# Substitutions in a minibinder against a Mucor C2 domain-containing protein

The target is a C2 domain-containing protein from Mucor.

Target sequence: MRSFLSKKNVEYKLSINILKATNLETADKNGLSDPYAILYIDGKERARTEVKKETLNPKWSEQIIFPLDMKKQMRLIEIWVWDKDGFRDKCRDVFKKKTFSDDFLGKIEIPVEKLFKTFNLSKKGVDFEQFIELSKPLLKNHEDDNVKGEIVLEVGIVAMDGDNEA

Starting binder: MELKINFNPEPKHKGKVEIKKVKIKTEDGEELDAELEIENGKVVGIVIKGSKKQLKKIKRIEIEYKDEIVTFNFENVDIDDYIHPAEQ

This is the structural model for those sequences.
């Protein structure tokens, strides 16, 4: 019996390019935010984008690559979008409530299993990497959240090359 | 509305992407065309344009490269996630 500490753990890489978000909501009447995104896999933070200042349509184009362990059956990708709480950049009404705390702008969730069903992940290698663009509406976390807009990603799953050499 | 598949034209072990054929299979057999996106003389992606109704009928996209066919399968996924407004 192999309870399988690590014998053939990782056969694929998941690539997510967080391209942009559009039409984000803001907390104040001045209409601008300083958005950034955090990527989680199974609830664990794996990456975050840079903050884009003073925009409701940030363009990040930040790629995150992480290995997939094929022994796990279901994994959840989450991307949470936040407004960086800039003390000087917020209107006075927000200042007193949240010093140094970020406002939620929305989230998405993508089960990894759904991505696997989209891609032909047979063991045939291809000579180039392929990424499909997807766009998802940002979702509330709590019923009373005020969320709008969409996030746009490129997603790819590629077989790992050269693991037989070790 | 459009569905986009992008290629990484800069893999270390590849200088050129040659696409022989793109076949789009739909629920009712309607034919849809793929447009190649080209940057600096290289294919960098495939775009399928159409109405949302047309694009929601897509079941599979098959891309023939050299001896291999790479397939995107939408039969068991929500294809709406991959359909979005055209940029320009």
């Amino acid at each position: 019996m192999r309870s399988f500490l690590s014998k053939k753990n990782v056969e694929y890489k998941l690539s997510i390019n967080i391209l942009k978000a559009t039409n984000l909501e803001t907390a104040d009447k001045n209409g601008l935010s300083d958005p950034y995104a955090i990527l989680y896999i199974d609830g664990k933070e794996r990456a975050r984008t840079e903050v884009k200042k003073e925009t409701l349509n940030p363009k990040w184009s930040e790629q995150i690559i992480f290995p997939l362990d094929m022994k796990k059956q279901m994994r959840l990708i989450e991307i949470w979008v936040w407004d960086k709480d800039g003390f000087r950049d917020k209107c006075r009404d927000v200042f007193k409530k949240k010093t140094f705390s970020d406002d939620f702008l929305g989230k998405i969730e993508i089960p990894v299993e759904k991505l696997f069903k989209t891609f032909n992940l047979s063991k045939k290698g291809v000579d180039f990497e392929q990424f499909i663009e997807l766009s998802k509406p940002l979702l509330k976390n709590h019923e009373d959240d005020n969320v709008k807009g969409e996030i746009v990603l490129e997603v790819g799953i590629v077989a790992m090359d050269g693991d037989n050499e070790a | 509305m459009e569905l986009k598949i992008n290629f990484n034209p800069e893999p270390k072990h590849k200088g050129k992407v040659e696409i022989k054929k793109v076949k789009i299979k739909t629920e009712d057999g309607e034919e849809l065309d793929a447009e190649l996106e080209i940057e600096n003389g290289k294919v960098v992606g495939i775009v399928i344009k159409g109405s949302k109704k047309q694009l929601k009928k897509i079941k599979r996209i098959e891309i023939e490269y050299k001896d291999e066919i790479v397939t995107f399968n939408f039969e068991n996924v929500d294809i709406d996630d991959y359909i979005h407004p055209a940029e320009q």

All structures and binding effects here are computed predictions, not experimental findings.

## 1. V17L + Y65K + T71L + Y82N

Binder V17 and Y65 rest against target F128, and strand residue T71 makes a backbone hydrogen bond with target N120. Loop residue Y82 hydrogen-bonds to the target's T118 and covers its I132 and L134.

Predicted affinity drops sharply, so the starting binder remains the current lead. No reliable pose emerges, though losing two aromatic rings from hydrophobic patches is a plausible cause.

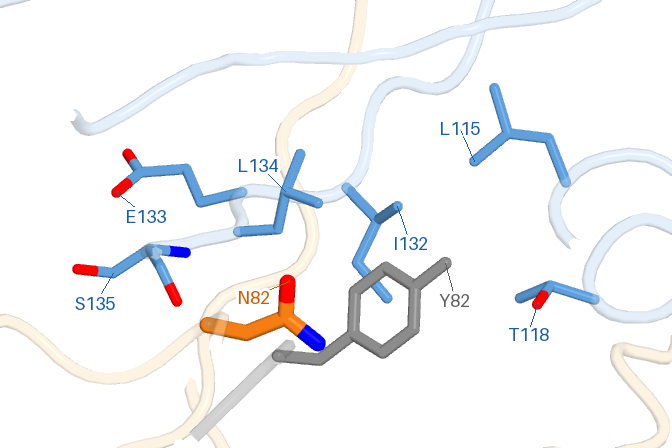
Y82N overlaid on the earlier pose near target T118, I132 and L134, with the old side chain gray, the new one orange and target residues blue. These views use one predicted model apiece and draw its polar contacts as dashes; a bond that most other predictions lack is treated as absent in the text.

## 2. F72Q + D81T

Binder F72 sits on a strand, against target T118, F119, Q130 and I132. Loop residue D81 bonds to the backbone of target S135 and forms a salt bridge with target K136.

Modelled affinity worsens greatly, and the binding mode is uncertain. Glutamine probably suits the largely nonpolar site poorly, while threonine cannot supply the charge.

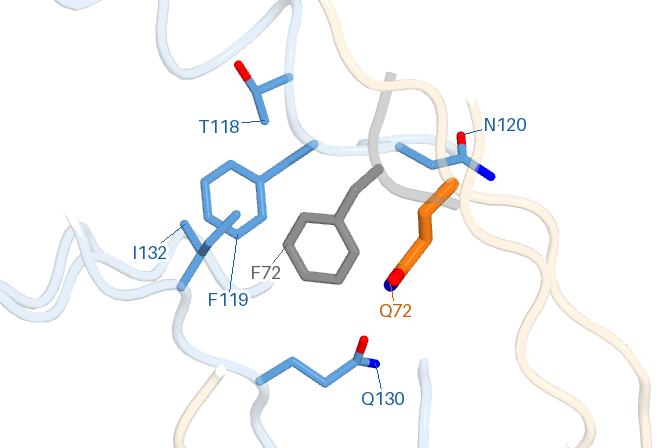
F72Q overlaid on the earlier pose, near target T118, F119, Q130 and I132.

## 3. V17E + F74V

Both are binder loop positions: V17 touches target F128, and F74 lies on target T118 and I132.

The computed effect on binding is strongly unfavorable, with no trustworthy pose. A carboxylate beside an aromatic ring and reduced cover over target I132 could each contribute.

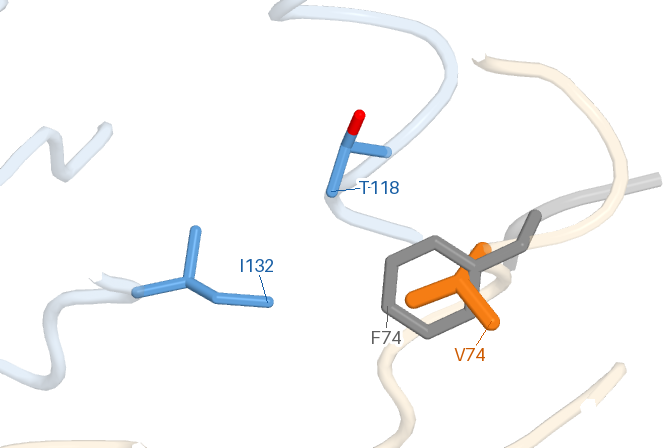
F74V with target T118 and I132.

## 4. I5A + K14R

I5, on the binder's first strand, contacts target I132, while loop residue K14 only grazes target D127.

With this pair, predicted association seems to deteriorate, and the binder cannot be placed with confidence. I suspect the lost hydrophobic bulk more than the conservative lysine-to-arginine swap.

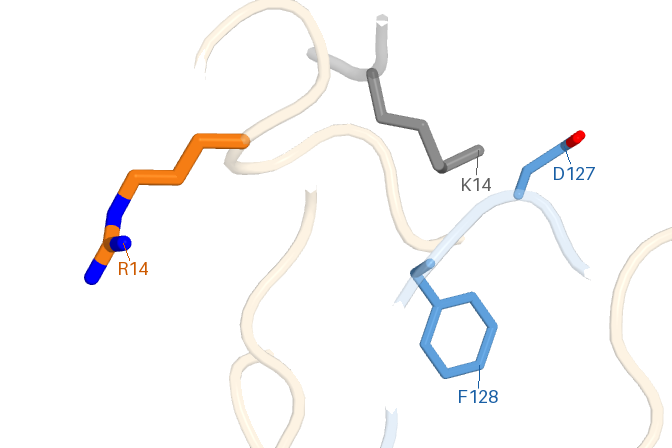
K14R overlaid on the earlier pose, near target D127 and F128.

## 5. T71E + N73M

These binder strand residues flank F72 and make backbone hydrogen bonds, T71 to target N120 and N73 to target T118.

The variant is predicted to be a better binder and becomes the current lead. Both bonds disappear, however: E71 only brushes target T118 and F119, and M73 target K117 and F119. The contacts do not explain the gain.

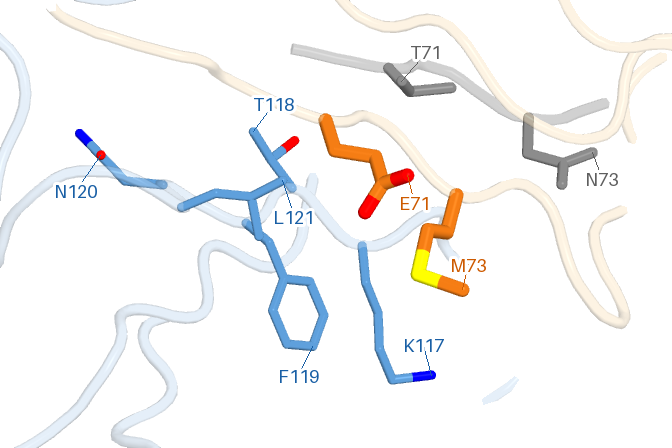
T71E + N73M beside target K117, T118, F119 and N120.

## 6. K4R + N8K

On the current lead's first strand, K4 makes only glancing contact with target F131, I132 and E133, and N8 bonds to the backbone of target E129.

Predicted affinity goes up, and both substitutions carry forward. Binder R4 makes a backbone hydrogen bond and a salt bridge with target E133, while K8 lies against target F131. Long, positive side chains probably suit this strand, where glutamates flank an aromatic ring.

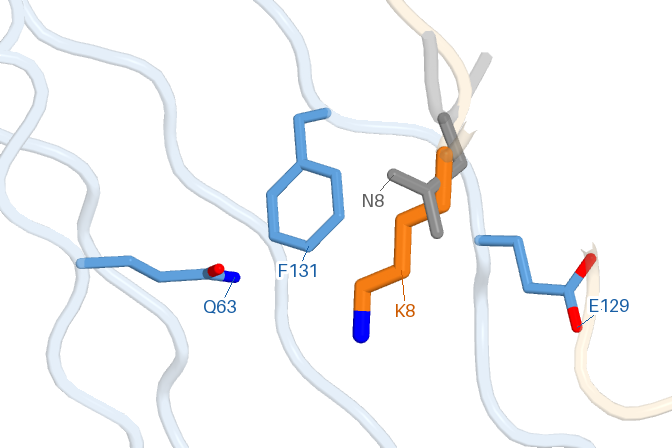
N8K with target E129 and F131.

## 7. N6H + E10F + H13R

Binder N6 pairs with the backbone of target F131 and hydrogen-bonds to target E133 and E154. In the following loop, E10 has no lasting contact and H13 skims target V126 and D127.

Modelled affinity improves, making this the current lead. H6 keeps the bonds to target F131 and E154, F10 spreads over target D127, F128, E129 and A166, and R13 forms a salt bridge with target D127. The newly engaged loop is a likely contributor, as is removing a negative charge near acidic target residues.

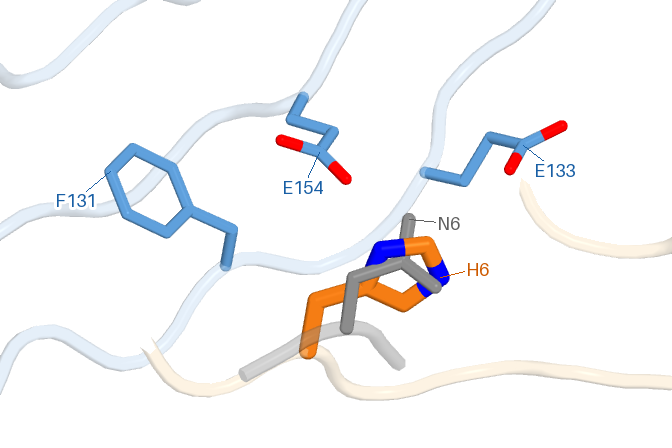
N6H with target F131, E133 and E154.

## 8. V70T + M73N + Y82F + H84Q

On the binder strand, V70 contacts target Q130, and M73 lightly touches target K117 through F119. In the loop beyond, Y82 covers target I132 and L134, while H84 lies along target E133 through S135.

The computed effect on binding is favorable, and all four substitutions are kept. T70 adds a hydrogen bond to target Q130, and the restored N73 regains its backbone bond to target T118. F82 now also reaches target K114, and Q84 hydrogen-bonds to target E133. Better polar pairing around a retained aromatic ring may explain the gain, though no single substitution can be credited.

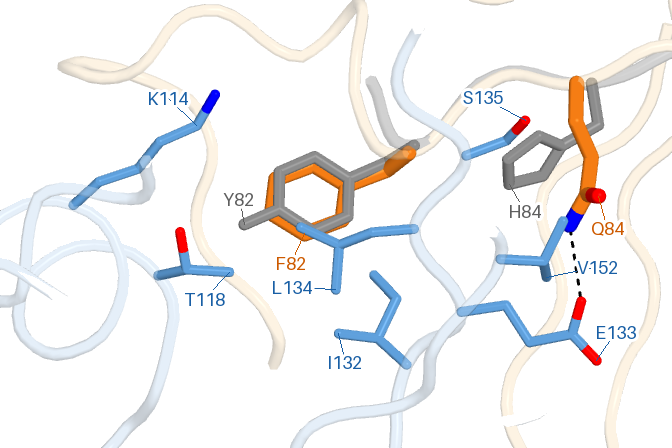
Y82F + H84Q with target K114, I132, E133, L134 and S135.

## 9. Y65M + I69W + E71N + F72L

Binder Y65 rests on target F128. Along the next strand, I69 makes a backbone hydrogen bond with target K123, E71 touches target N120, and F72 occupies its site between target F119 and I132.

With these changes, predicted association deteriorates badly. M65 and W69 make no persistent contact, and L72 keeps target T118 and F119 but loses Q130 and I132. A new hydrogen bond from binder N71 to target N120 apparently cannot compensate.

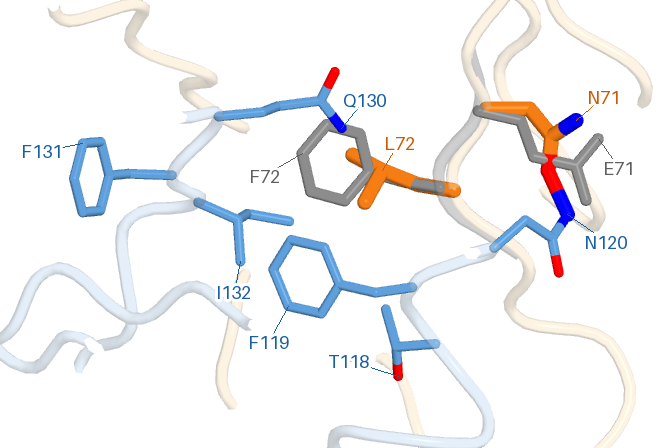
F72L + E71N with target T118, F119, N120, Q130 and I132.

## 10. I5V + F10W + N73T

Binder I5 now only grazes target F131 and I132. F10 covers target V126 through E129 and bonds to the D127 backbone, while N73 pairs with target T118.

Relative to the current lead, this is a far poorer predicted binder. The pose shifts, and T73 bonds to target N120 instead. W10 keeps its backbone bond but packs only against target E129, suggesting that the larger ring fits less well.

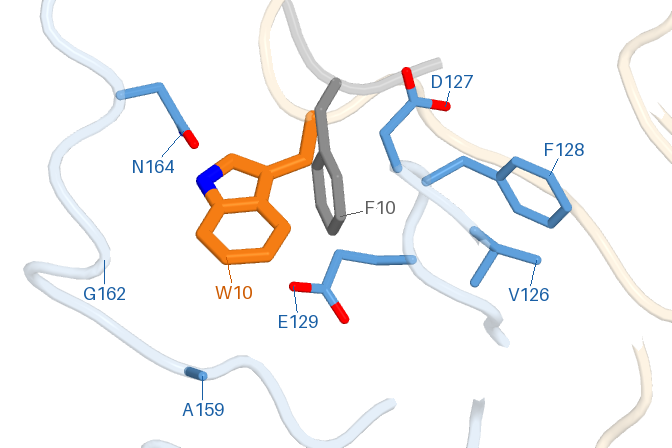
F10W with target V126, D127, F128 and E129.

## 11. I5V + N76L

Both binder residues make marginal contacts, I5 with target F131 and I132, and loop residue N76 with target K117.

Predicted affinity falls steeply. L76 picks up target T118, but V5 no longer reaches target I132, binder L3 loses it too, and T70 loses its hydrogen bond to target Q130. Isoleucine may help seat the first strand despite its light direct contact.

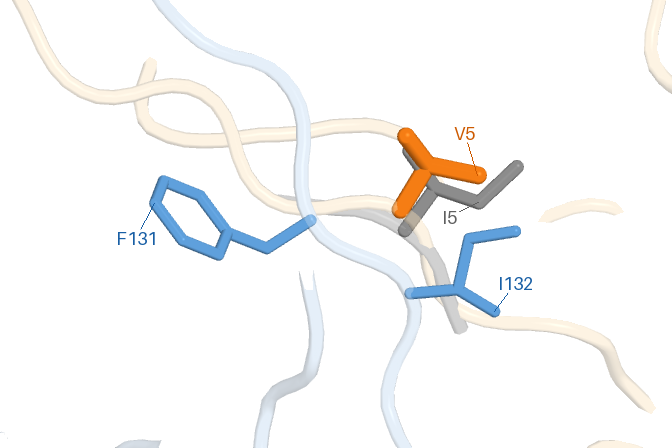
I5V with target F131 and I132.

## 12. Y65A + I69T + F72W + Q84Y

Binder Y65 contacts target F128, I69 bonds to target K123, and F72 spans target F119 and I132. Q84 hydrogen-bonds to target E133 and leans on target S135.

Modelled affinity is much worse, with no dependable pose. Alanine removes a ring from beside target F128, and tryptophan may crowd the site that held binder F72.

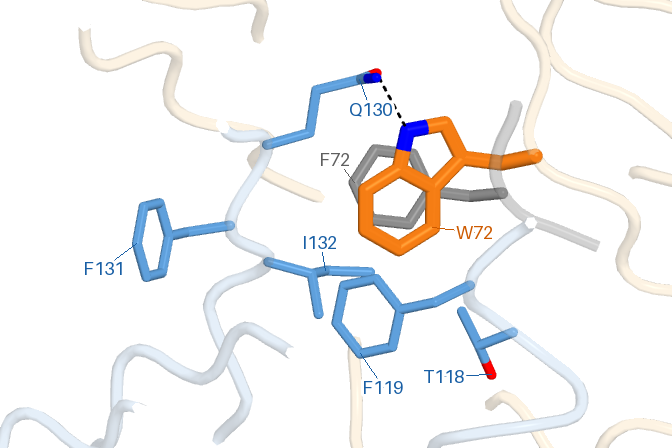
F72W with target T118, F119, Q130 and I132.

## 13. H6Y + I69Q

Binder H6 hydrogen-bonds to target E133 and the F131 backbone, while I69 makes its backbone bond to target K123.

The computed effect on binding is very unfavorable. Y6 keeps the histidine's contacts and adds target E154, whereas Q69 loses steady contact. That hints at binder position 69, although the tyrosine cannot be cleared.

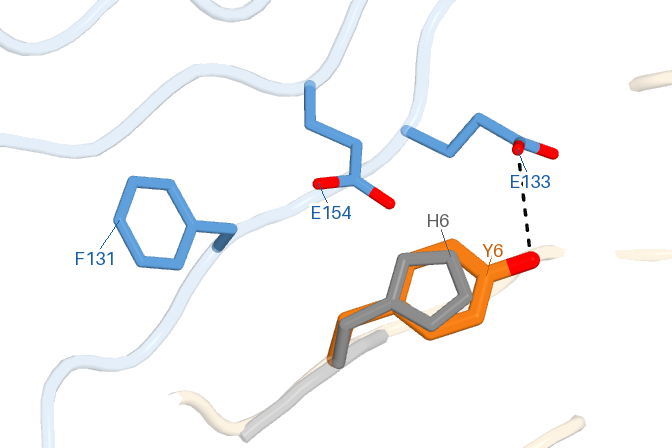
H6Y with target F131, E133 and E154.

## 14. I5N + F10L + E87M

Binder I5 brushes target F131 and I132, F10 covers target V126 through E129, and E87, near the C-terminus, forms a salt bridge with target K20.

Here predicted association weakens drastically, and no convincing pose is found. Making position 5 polar, losing the ring and removing the charge are all possible causes.

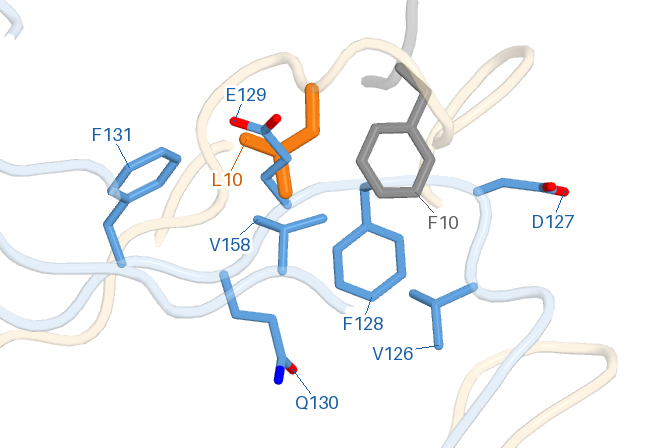
F10L overlaid on the earlier pose, near target V126, D127, F128 and E129.

## 15. R13Y + F72A

Binder R13 forms a salt bridge with target D127, and F72 contacts target T118, F119, Q130 and I132.

The variant is expected to bind far more weakly than the current lead. Y13 still touches target D127 but offers no charge, while A72 gives up the phenylalanine's partners and meets only target L121. Both losses probably matter.

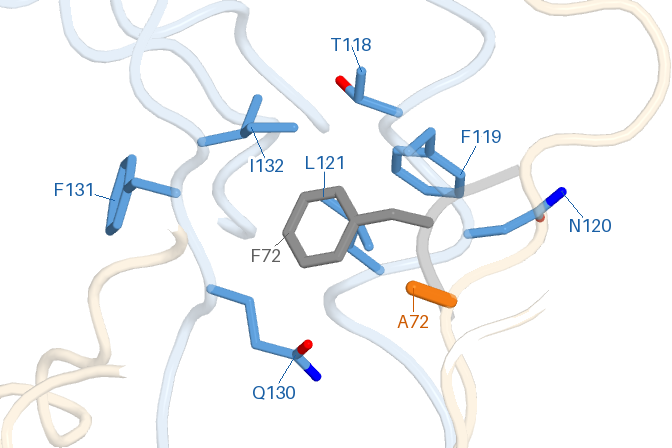
F72A with target T118, F119, L121, Q130 and I132.

## 16. H6Y + Q84H

Binder H6 and Q84 both hydrogen-bond to target E133, from the first strand and the C-terminal loop respectively.

Predicted affinity is far lower. Y6 keeps its hydrogen bonds, but H84 only packs against target E133 and S135, and binder D78 and F82 lose target K114. That loop may be loosening. Still, H84 was present in earlier leads and both H6Y variants fare badly, so the tyrosine remains a suspect.

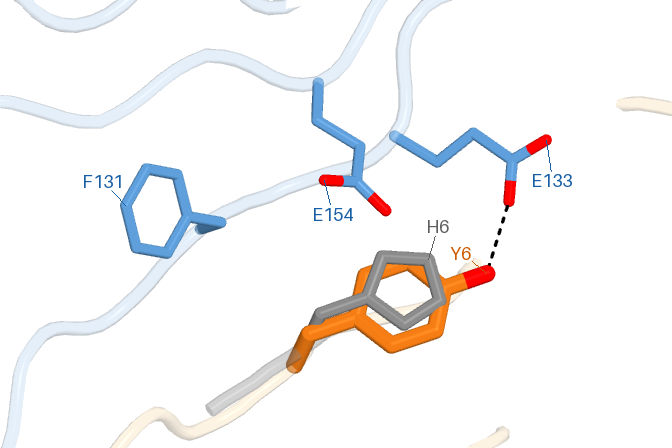
H6Y with target F131, E133 and E154.

## What this target wants

The best design is variant 8, predicted to bind far better than the start, with a confidently modelled interface. It carries K4R + N6H + N8K + E10F + H13R + V70T + T71E + Y82F + H84Q.

Final binder: MELRIHFKPFPKRKGKVEIKKVKIKTEDGEELDAELEIENGKVVGIVIKGSKKQLKKIKRIEIEYKDEITEFNFENVDIDDFIQPAEQ

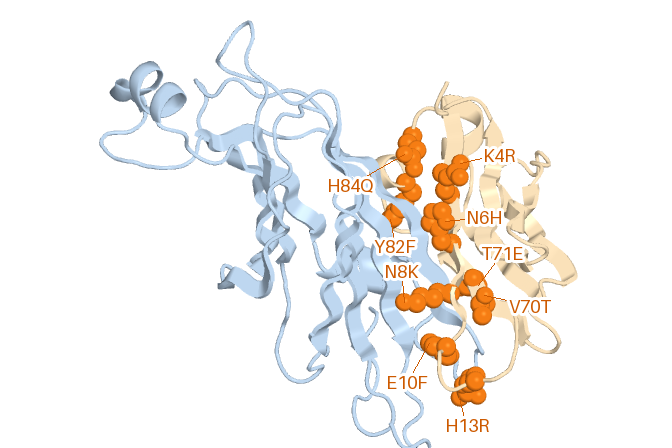
The final complex, with the target pale blue, the binder pale orange and side chains that differ from the start as orange spheres.

The predictions favor a binder that pairs backbones with the target's E129 to E133 strand, through binder positions 4, 6 and 8, and with target T118 through N73. Between these, they favor hydrophobic cover over target I132 from binder L3, F72, F74 and F82. A second patch, target F128, takes binder F7, F10, V17 and Y65.

Around those patches, the preferred side chains complement the target's polar groups. Binder R4, K8 and R13 put positive charge along the acidic stretch from target D127 to E133, while binder D81 pairs with target K114 and K136, and E87 with target K20. Binder H6 and Q84 hydrogen-bond to target E133, and T70 to target Q130.

The models argue against replacing binder F72, whether with something smaller, larger or polar. Variants that replace I5, F10, V17, Y65 or I69, or put tyrosine at position 6, also lose predicted affinity. Every substitution came with others, so these preferences are inferences from combinations.